# Shaping an antibody interface against a Pseudomonas DUF294 domain-containing protein

Target sequence: MLARKNGEKATLDLKVQGLTPFVDGARLLALANGIGAINTLERLRQLVSKQVIEPLDGAAYEEAYHFIQQTRMQQHQRQTRENQPYSNRVDPDSLNHLDRRILRESLRQAQRLQSSLALRYQL

Starting antibody Fv: VH: EVQLVESGGGLVQPGGSLRLSCAASGFYIDFRVMHWVRQAPGKGLEWVASISVLEDSTSYADSVKGRFTISADTSKNTAYLQMNSLRAEDTAVYYCARNQKLPGDEESPYSGLDYWGQGTLVTVSS VL: DIQMTQSPSSLSASVGDRVTITCRASQSIGNYLAWYQQKPGKAPKLLIYSADNLQSGVPSRFSGSRSGTDFTLTISSLQPEDFATYYCQQNYNSLILTFGQGTKVEIK

Backbone model:
């Protein structure tokens, strides 16, 4: 992650703040519980089936991960159309009302997973 | 053209209540930490309360805990400070301010309050 | 609780002078320190963020620096519009802020 230069508008890093908590969290839990899957969504599903993650929490994590990935892909598609460099950053003020609300809840799920791991592993 | 506009200040007796509003435009408060900062006449700046809608988190200075409540209504893009059990020492100009830093961005280079309202005066006097 | 000790509380200076104001944090806050200018009857204006970054629109005669927990605001050549009160503020935890006591810069 690089510091933003003076004068740049603050943006959210969808990879670091949004996706990485799910990727790293699912990997940590999968390794700790003998799950050999490498795909993040498959890890989450198997963690639910092994009762490591409660079903409602697992569903919320999966929905959040999916929405953040969709948002990131839409950013990349726009950047391609506008001949701009790819970036995982989004200006949250550029989102419509519904997408702002869903993104906010999706990022809260990432925080919830990180917090649950900190408690579980005394991090 | 970011703007913050405070309102709701006035004269109130000790023990009374007021609700301050901070109407935001030019950005959405959904992803910002918003602050109330007060300044008593002739005195320095004192942080009062903070809210992060994203993190669903609030915090308060010790001098106001239990008496003041910060809240936000994202549909109106407005933050509020409910002030109860007011005391003479609460007399101040109350500013709302936006944190440059987005919540959860621990590697952010931003550390300041980049936009402030004009302030609203609260006078607590019998 | 993080305390910010700002000095001096006031100073007198002439146009063209180099002015230095300091803040000390009671514990490590990294670079999460901002400087503000406030004129009578006005809201504070952000000058410096992250210890040494100039906010957009602020003249280059303003600069900030850090040495450990000691932070410095420097005005290289004081101008008439710079007579004001200056505050430092820590932002280590964005939910809990602390301001220094302020430094009033007056005409000598």
């Amino acid at each position: 992650m690089l510091a933003r230069k003076n004068g740049e508008k603050a943006t959210l890093d969808l990879k670091v703040q949004g996706l990485t908590p799910f990727v790293d969290g699912a990997r940590l839990l999968a390794l700790a519980n003998g799950i050999g899957a490498i795909n993040t969504l498959e890890r989450l599903r198997q963690l639910v089936s092994k009762q490591v993650i409660e079903p409602l929490d697992g569903a919320a994590y999966e929905e959040a991960y999916h929405f953040i990935q969709q948002t990131r892909m839409q950013q990349h598609q726009r950047q391609t159309r506008e001949n701009q460099p790819y970036s995982n950053r989004v200006d949250p003020d550029s989102l419509n009302h519904l997408d702002r609300r869903i993104l906010r809840e999706s990022l809260r799920q990432a925080q919830r997973l990180q917090s649950s791991l900190a408690l579980r592993y005394q991090l | 053209e970011v703007q913050l506009v405070e309102s709701g200040g006035g004269l109130v007796q000790p023990g009374g209540s007021l609700r301050l509003s901070c109407a935001a435009s030019g950005f959405y408060i959904d992803f910002r930490v918003m602050h109330w900062v007060r300044q008593a006449p002739g005195k320095g700046l004192e942080w009062v309360a903070s809210i992060s809608v994203l993190e669903d988190s609030t915090s308060y200075a010790d001098s106001v805990k239990g008496r003041f409540t910060i809240s936000a209504d994202t549909s109106k893009n407005t933050a509020y400070l409910q002030m109860n059990s007011l005391r003479a020492e609460d007399t101040a100009v109350y500013y709302c301010a936006r944190n440059q830093k987005l919540p959860g961005d621990e590697e952010s280079p931003y550390s300041g309050l980049d936009y402030w309202g004009q302030g609203t005066l609260v006078t607590v006097s019998s | 609780d993080i305390q910010m000790t700002q000095s001096p509380s006031s100073l007198s200076a002439s146009v063209g002078d180099r002015v230095t104001i300091t803040c000390r944090a009671s514990q490590s806050i990294g670079n999460y320190l901002a400087w503000y200018q406030q004129k009578p009857g006005k809201a504070p204006k952000l000058l410096i963020y992250s210890a040494d970054n100039l906010q957009s629109g602020v003249p280059s005669r303003f600069s900030g620096s850090r040495s450990g927990t000691d932070f410095t605001l420097t005005i290289s050549s004081l101008q008439p519009e710079d007579f004001a009160t200056y505050y430092c503020q820590q932002n280590y935890n964005s939910l809990i802020l602390t301001f220094g006591q302020g430094t009033k810069v007056e005409i000598k």

The site on the target combines a helical face, where Arg100, Arg104 and Arg108 lie among leucines, with an N-terminal loop that includes Arg4 and Leu12. Heavy CDR-H1 and CDR-H2 meet mainly the helical face, and CDR-H3 the loop.

Antibody residues are labelled heavy or light, and numbering is sequential along each chain. All structures and effects on binding are computed predictions, not laboratory measurements.

## Variant 1

Heavy tyrosine 28 changes to leucine, heavy glutamate 107 to aspartate and light tyrosine 49 to histidine. The original residues respectively contact target Asp93 and Arg100, rest against Met1, and graze Asn6 and Gly7.

Predicted affinity decreases sharply, and no reliable complex emerges. Losing the ring against target Arg100 may contribute, but the three effects cannot be separated.

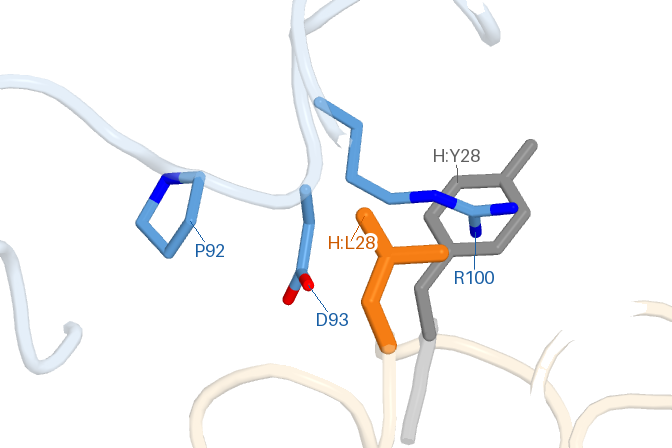
Heavy tyrosine 28 (gray) to leucine (orange), with target Pro92, Asp93 and Arg100 (blue). Each close-up shows one of several predicted models, with close polar atoms joined by dashes; a bond that most other predictions lack is treated as absent in the text.

## Variant 2

Heavy tyrosine 28, against target Asp93 and Arg100, changes to phenylalanine, and light leucine 54, without a stable contact, to phenylalanine.

The pair is predicted to be harmless but is not retained. Heavy Phe28 keeps the same contacts, suggesting that the hydroxyl is dispensable. Light Phe54 reaches target Arg4 without evident benefit.

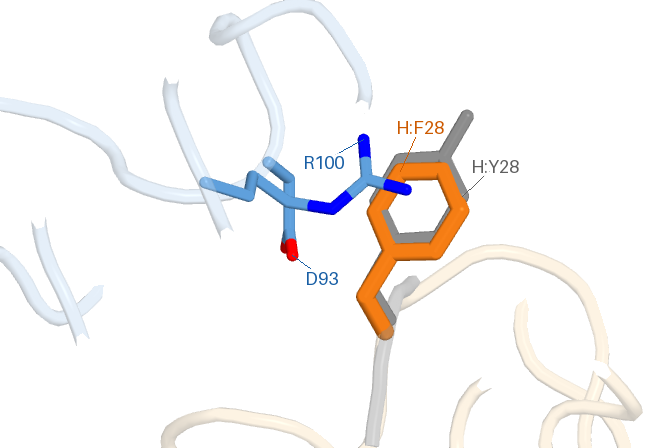
Heavy tyrosine 28 to phenylalanine, with target Asp93 and Arg100.

## Variant 3

Three heavy residues change: arginine 32 to tyrosine, aspartate 105 to asparagine and tyrosine 110 to histidine. The first grazes target Ala10, the second forms a salt bridge with Arg4, and the third lies against both and hydrogen-bonds to the Glu8 backbone.

Predicted affinity decreases greatly, leaving the binding geometry uncertain. Weakening both the charge pairing and the packing around target Arg4 is a plausible cause.

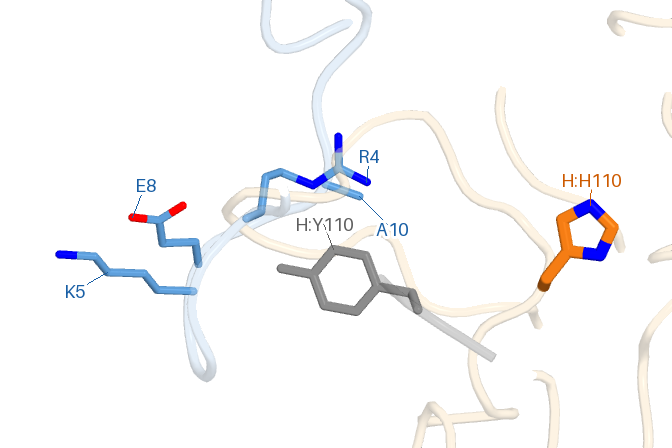
Heavy tyrosine 110 to histidine, overlaid on the earlier pose with target Arg4, Glu8 and Ala10.

## Variant 4

The substitutions are heavy valine 53 to arginine, heavy glutamate 107 to tyrosine and light leucine 54 to asparagine. The valine contacts target Arg104 and Arg108, the glutamate touches Met1, and the leucine has no steady partner.

Together they are predicted to be very harmful, with no dependable pose. An arginine placed among target arginines could well be repelled.

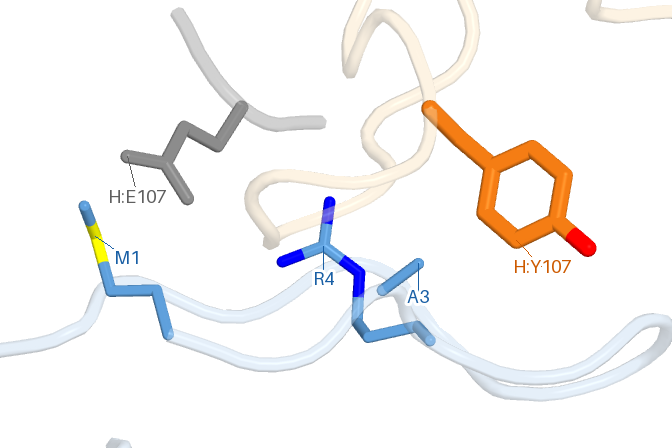
Heavy glutamate 107 to tyrosine, overlaid on the earlier pose with target Met1, Ala3 and Arg4.

## Variant 5

Heavy arginine 32, which brushes target Ala10, changes to proline, and light tyrosine 49, which brushes target Asn6 and Gly7, to tryptophan.

Predicted affinity decreases steeply, and the antibody cannot be placed with confidence. Such faint contacts explain little; proline may distort CDR-H1, or tryptophan may crowd the target loop.

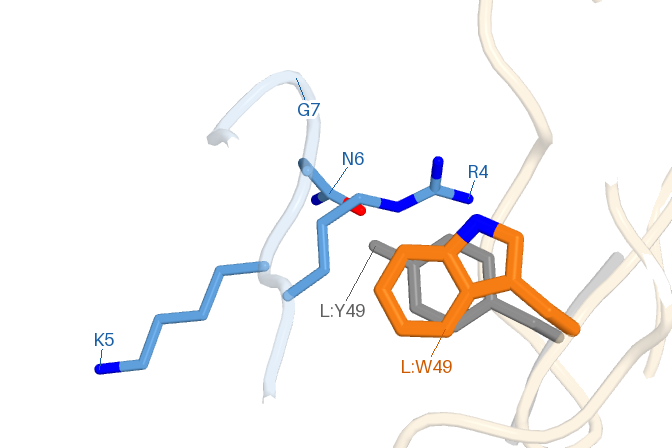
Light tyrosine 49 to tryptophan, with target Arg4 through Gly7.

## Variant 6

Heavy leucine 54 changes to aspartate, heavy aspartate 105 to tyrosine and light leucine 54 to serine. The heavy leucine nestles against target Arg104 and Leu107, the aspartate pairs with Arg4, and the light leucine lacks a stable contact.

A large decrease in predicted affinity follows, without a trustworthy structure. Burying a carboxylate near target Leu107 and giving up a salt bridge may both be costly.

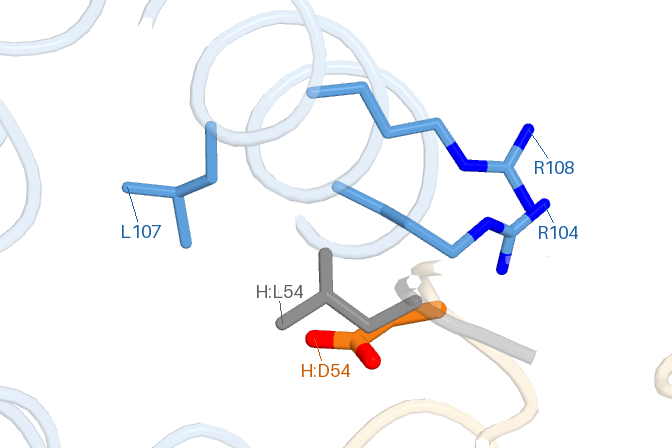
Heavy leucine 54 to aspartate, overlaid on the earlier pose with target Arg104, Leu107 and Arg108.

## Variant 7

Heavy glutamate 107, against target Met1, changes to serine, and light isoleucine 96, with no steady partner, to proline.

Predicted affinity increases, making this the best design so far. Heavy Ser107 only grazes target Leu2 and Arg89, and light Pro96 makes no lasting contact, so the contacts do not explain the gain.

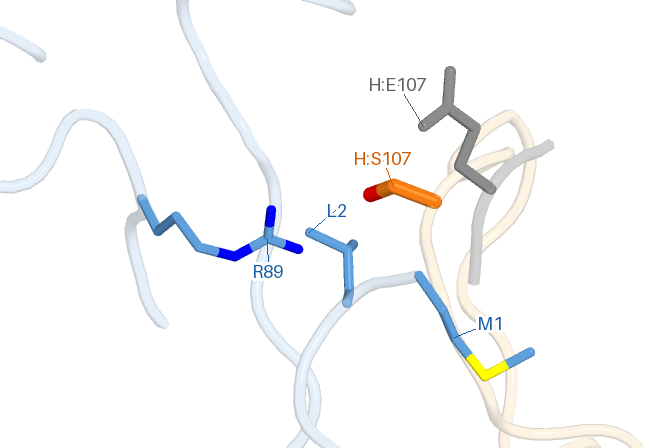
Heavy glutamate 107 to serine, with target Met1, Leu2 and Arg89.

## Variant 8

Heavy proline 103 changes to valine and light serine 56 to alanine. The old residues make backbone hydrogen bonds to target Gln17 and Asn6, respectively.

Predicted affinity is essentially unchanged, and the pair is set aside. Both bonds persist, as backbone interactions often do when side chains change, and light Tyr49 settles against target Asn6.

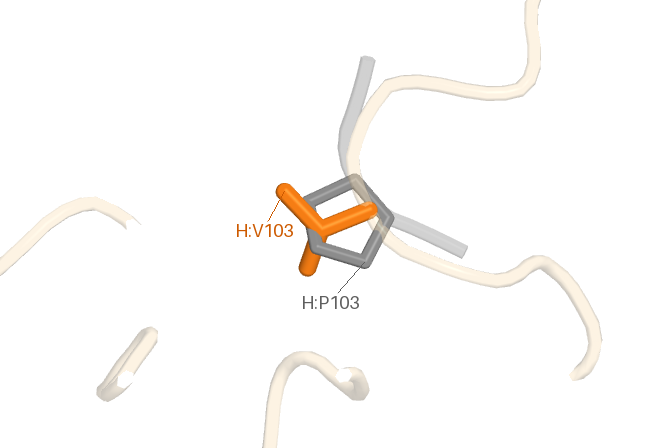
Heavy proline 103 to valine, with no target residue near enough to draw.

## Variant 9

Heavy aspartate 30, now salt-bridged to target Arg100 and Arg104, changes to glycine. Light tyrosine 49 changes to tryptophan and light leucine 54 to isoleucine; both originals skim target Asn6.

This set is predicted to be strongly harmful and yields no reliable complex. The lost salt bridges are a likely cause, although light Trp49 also accompanies the decrease in variant 5.

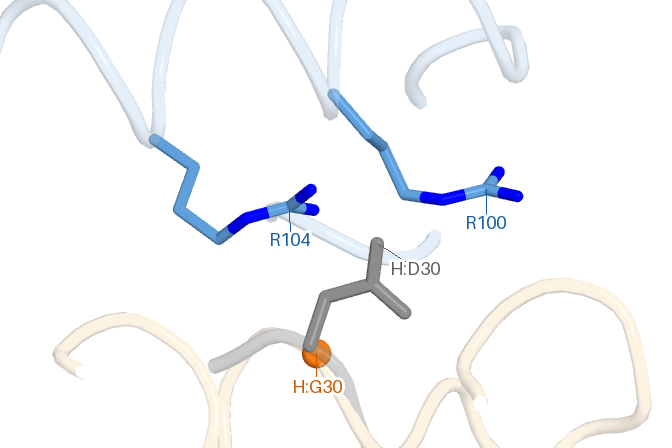
Heavy aspartate 30 to glycine, overlaid on the earlier pose with target Arg100 and Arg104.

## Variant 10

Heavy phenylalanine 31 changes to leucine, heavy glutamate 55 to leucine, heavy aspartate 105 to asparagine and light tyrosine 49 to glutamine. The phenylalanine sits among target Leu12, Pro92, Arg100, Leu103 and Arg104, and the aspartate now pairs with Arg89. The other two make only glancing contacts.

Predicted affinity decreases markedly, and the pose is unresolved. Leucine may underfill the ring's pocket, while asparagine cannot keep the salt bridge.

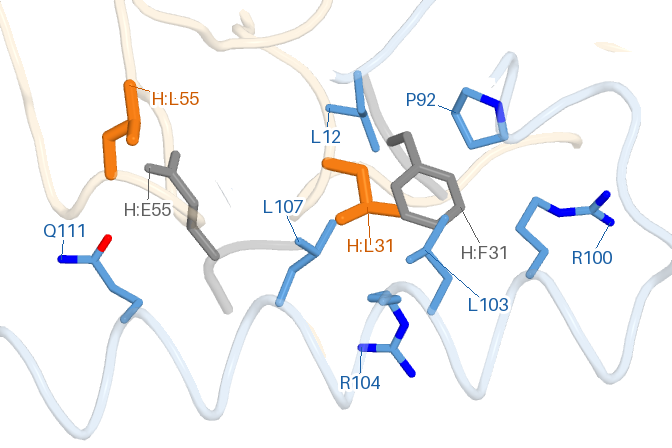
Heavy phenylalanine 31 and glutamate 55, each to leucine, with target Leu12, Pro92, Leu103 and Gln111.

## Variant 11

Heavy glutamate 55 changes to leucine, heavy proline 103 to valine, heavy glycine 104 to leucine and light serine 56 to alanine. The glutamate grazes target Gln111 and the glycine Gln17, while the proline and serine make backbone bonds to target Gln17 and Asn6.

The combination is predicted to be helpful, and all four substitutions carry forward. Heavy Leu104 takes over the backbone bond to target Gln17 and leans on Gln111; the others touch only lightly. This added packing may explain the gain, since variant 8 shows two of the other substitutions to be jointly neutral, but heavy Leu55 could also contribute.

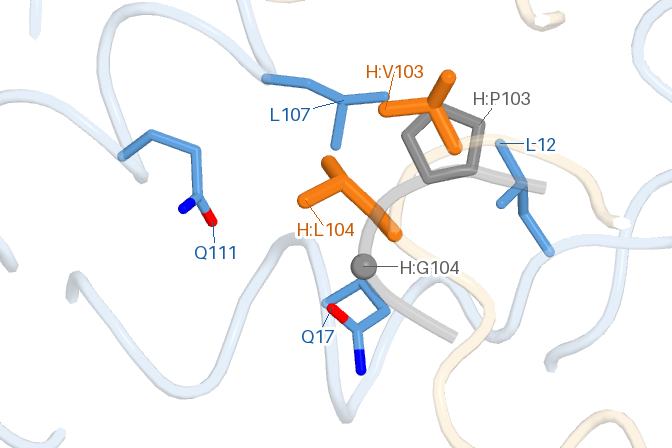
Heavy glycine 104 to leucine and proline 103 to valine, with target Leu12, Gln17, Leu107 and Gln111.

## Variant 12

In the heavy chain, tyrosine 28 changes to serine, phenylalanine 31 to tyrosine and tyrosine 110 to histidine. The first lies against target Asp93 and Arg100, the second fills the pocket by Leu103, and the third now just brushes Lys5 and Glu8.

Predicted affinity decreases sharply. Heavy Ser28 keeps its backbone bond to target Asp93 but loses packing there, and heavy His110 has no steady contact. Heavy Tyr31 hydrogen-bonds to the backbone of target Arg100 and Arg104 but leaves Leu103. The new bonds apparently cannot repay the lost packing.

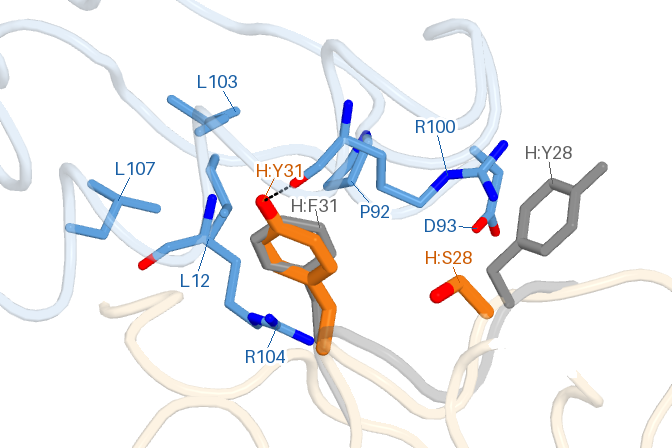
Heavy phenylalanine 31 to tyrosine and tyrosine 28 to serine, with target Asp93, Arg100, Leu103 and Arg104.

## Variant 13

Heavy tyrosine 28 changes to phenylalanine, heavy arginine 32 to histidine, heavy leucine 104 to glycine and light asparagine 53 to serine. The tyrosine contacts target Asp93 and Arg100, the arginine grazes Ala10, the leucine meets Gln17 and Gln111, and the asparagine has no stable partner.

The set is predicted to be very harmful. Heavy Phe28 keeps its contacts, heavy His32 has none that last, and light Ser53 skims target Asn6. Heavy Gly104 and Val103 make backbone bonds to target Gln17, but the packing against Gln111 disappears. That loss may matter, as may replacing heavy Arg32.

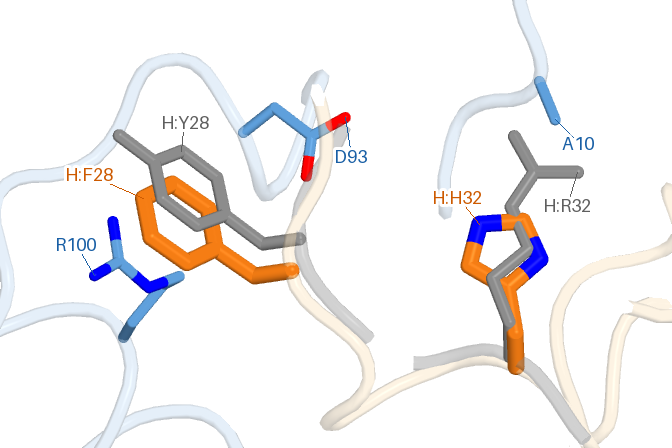
Heavy tyrosine 28 to phenylalanine and arginine 32 to histidine, with target Ala10, Asp93 and Arg100.

## Variant 14

The substitutions, all heavy, are glycine 26 to glutamate, aspartate 30 to asparagine and proline 109 to valine. The glycine has no steady contact, the aspartate bridges target Arg100 and Arg104, and the proline grazes Arg4.

Predicted affinity decreases greatly, with no convincing pose. Asparagine keeps aspartate's size without its charge, so this result and variant 9 suggest that the charge matters.

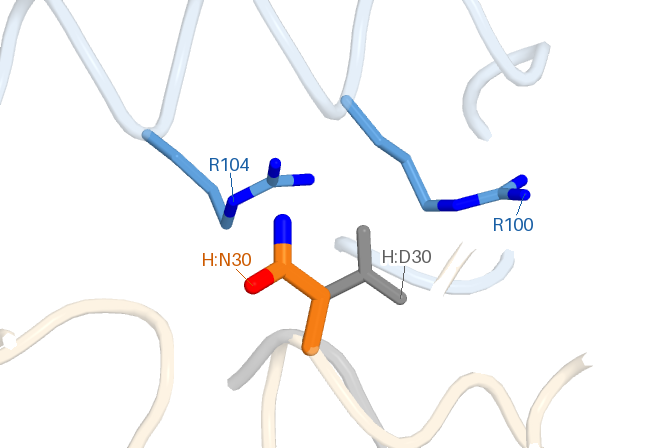
Heavy aspartate 30 to asparagine, overlaid on the earlier pose with target Arg100 and Arg104.

## Variant 15

Light alanine 56, which grazes target Asn6, reverts to serine, and light proline 96, without a stable contact, to isoleucine.

The reversions are predicted to be harmless and are not kept. Contacts stay the same. This hints that heavy Ser107 matters more than light Pro96 in variant 7.

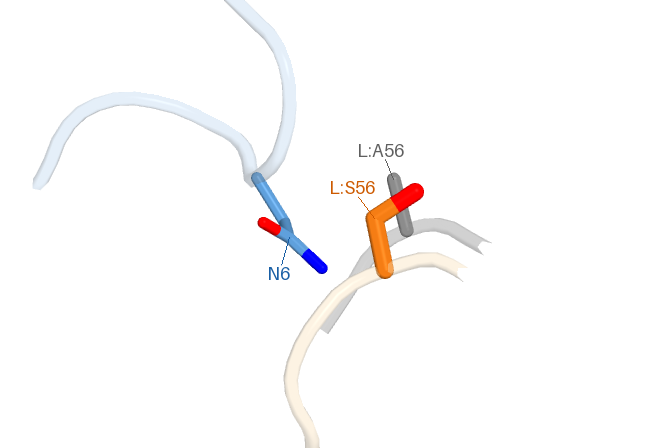
Light alanine 56 to serine, with target Asn6.

## Variant 16

Heavy phenylalanine 27 changes to methionine, heavy aspartate 105 to glutamate and light alanine 56 to asparagine. The aspartate pairs with target Arg89, while the phenylalanine brushes Asp93 and the alanine Asn6.

Predicted affinity increases, and this becomes the best design so far. Heavy Glu105 forms a salt bridge with target Arg4, light Asn56 rests against Asn6, and heavy Met27 remains peripheral. Heavy Gln100 gains a backbone bond to target Arg4, and heavy Asp30 adds packing against Arg100. The longer acid may help secure the loop, although heavy Arg32 now sits near the like-charged target Arg4. No substitution is tested alone.

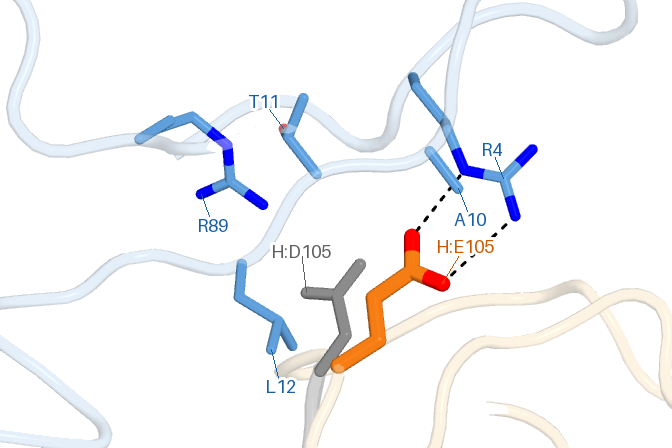
Heavy aspartate 105 to glutamate, with target Arg4 and Arg89.

## Variant 17

In the heavy chain, aspartate 30 changes to lysine, aspartate 56 to serine and tyrosine 110 to glutamate. The first bridges target Arg100 and Arg104, the second grazes Arg108, and the third lies against Arg4 and bonds to its backbone.

Predicted affinity decreases steeply, leaving no dependable structure. Lysine facing two arginines probably turns attraction into repulsion, and losing the tyrosine may add to the cost.

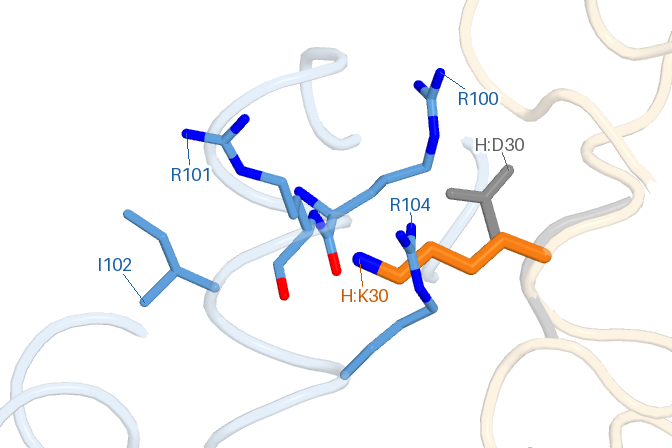
Heavy aspartate 30 to lysine, overlaid on the earlier pose with target Arg100 and Arg104.

## What this target wants from a binder

Variant 16 is the best design overall, with predicted affinity far above the start. It carries heavy Met27, Leu55, Val103, Leu104, Glu105 and Ser107, with light Asn56 and Pro96.

Final sequence: VH: EVQLVESGGGLVQPGGSLRLSCAASGMYIDFRVMHWVRQAPGKGLEWVASISVLLDSTSYADSVKGRFTISADTSKNTAYLQMNSLRAEDTAVYYCARNQKLVLEESSPYSGLDYWGQGTLVTVSS VL: DIQMTQSPSSLSASVGDRVTITCRASQSIGNYLAWYQQKPGKAPKLLIYSADNLQNGVPSRFSGSRSGTDFTLTISSLQPEDFATYYCQQNYNSLPLTFGQGTKVEIK

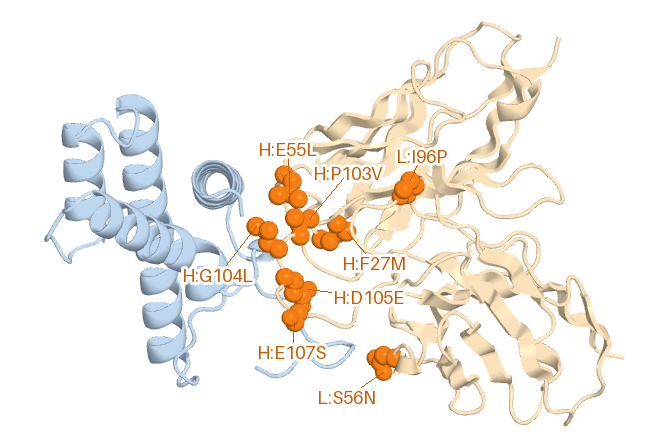
The final complex, with the target pale blue, the antibody pale orange and substituted side chains as orange spheres.

On the helical face, the predictions favor an aromatic ring at heavy 28, an acid at heavy 30 to pair with target Arg100 and Arg104, and phenylalanine at heavy 31 to fill the pocket. Nonpolar residues at heavy 53 and 54 suit the surface around target Arg104 and Leu107.

In CDR-H3, they favor leucine at heavy 104 against target Gln17, Leu107 and Gln111, with an acid at heavy 105 and tyrosine at heavy 110 around target Arg4. Heavy Leu102, never varied, covers target Ala10 through Leu12. The light chain contributes little direct contact.

The predictions disfavor adding positive charge opposite the helical arginines, removing salt-bridging acids, and making the main packing residues smaller or more polar. Replacing heavy Arg32 or light Tyr49 also consistently accompanies large predicted losses. Because substitutions always come in groups here, each preference remains an inference.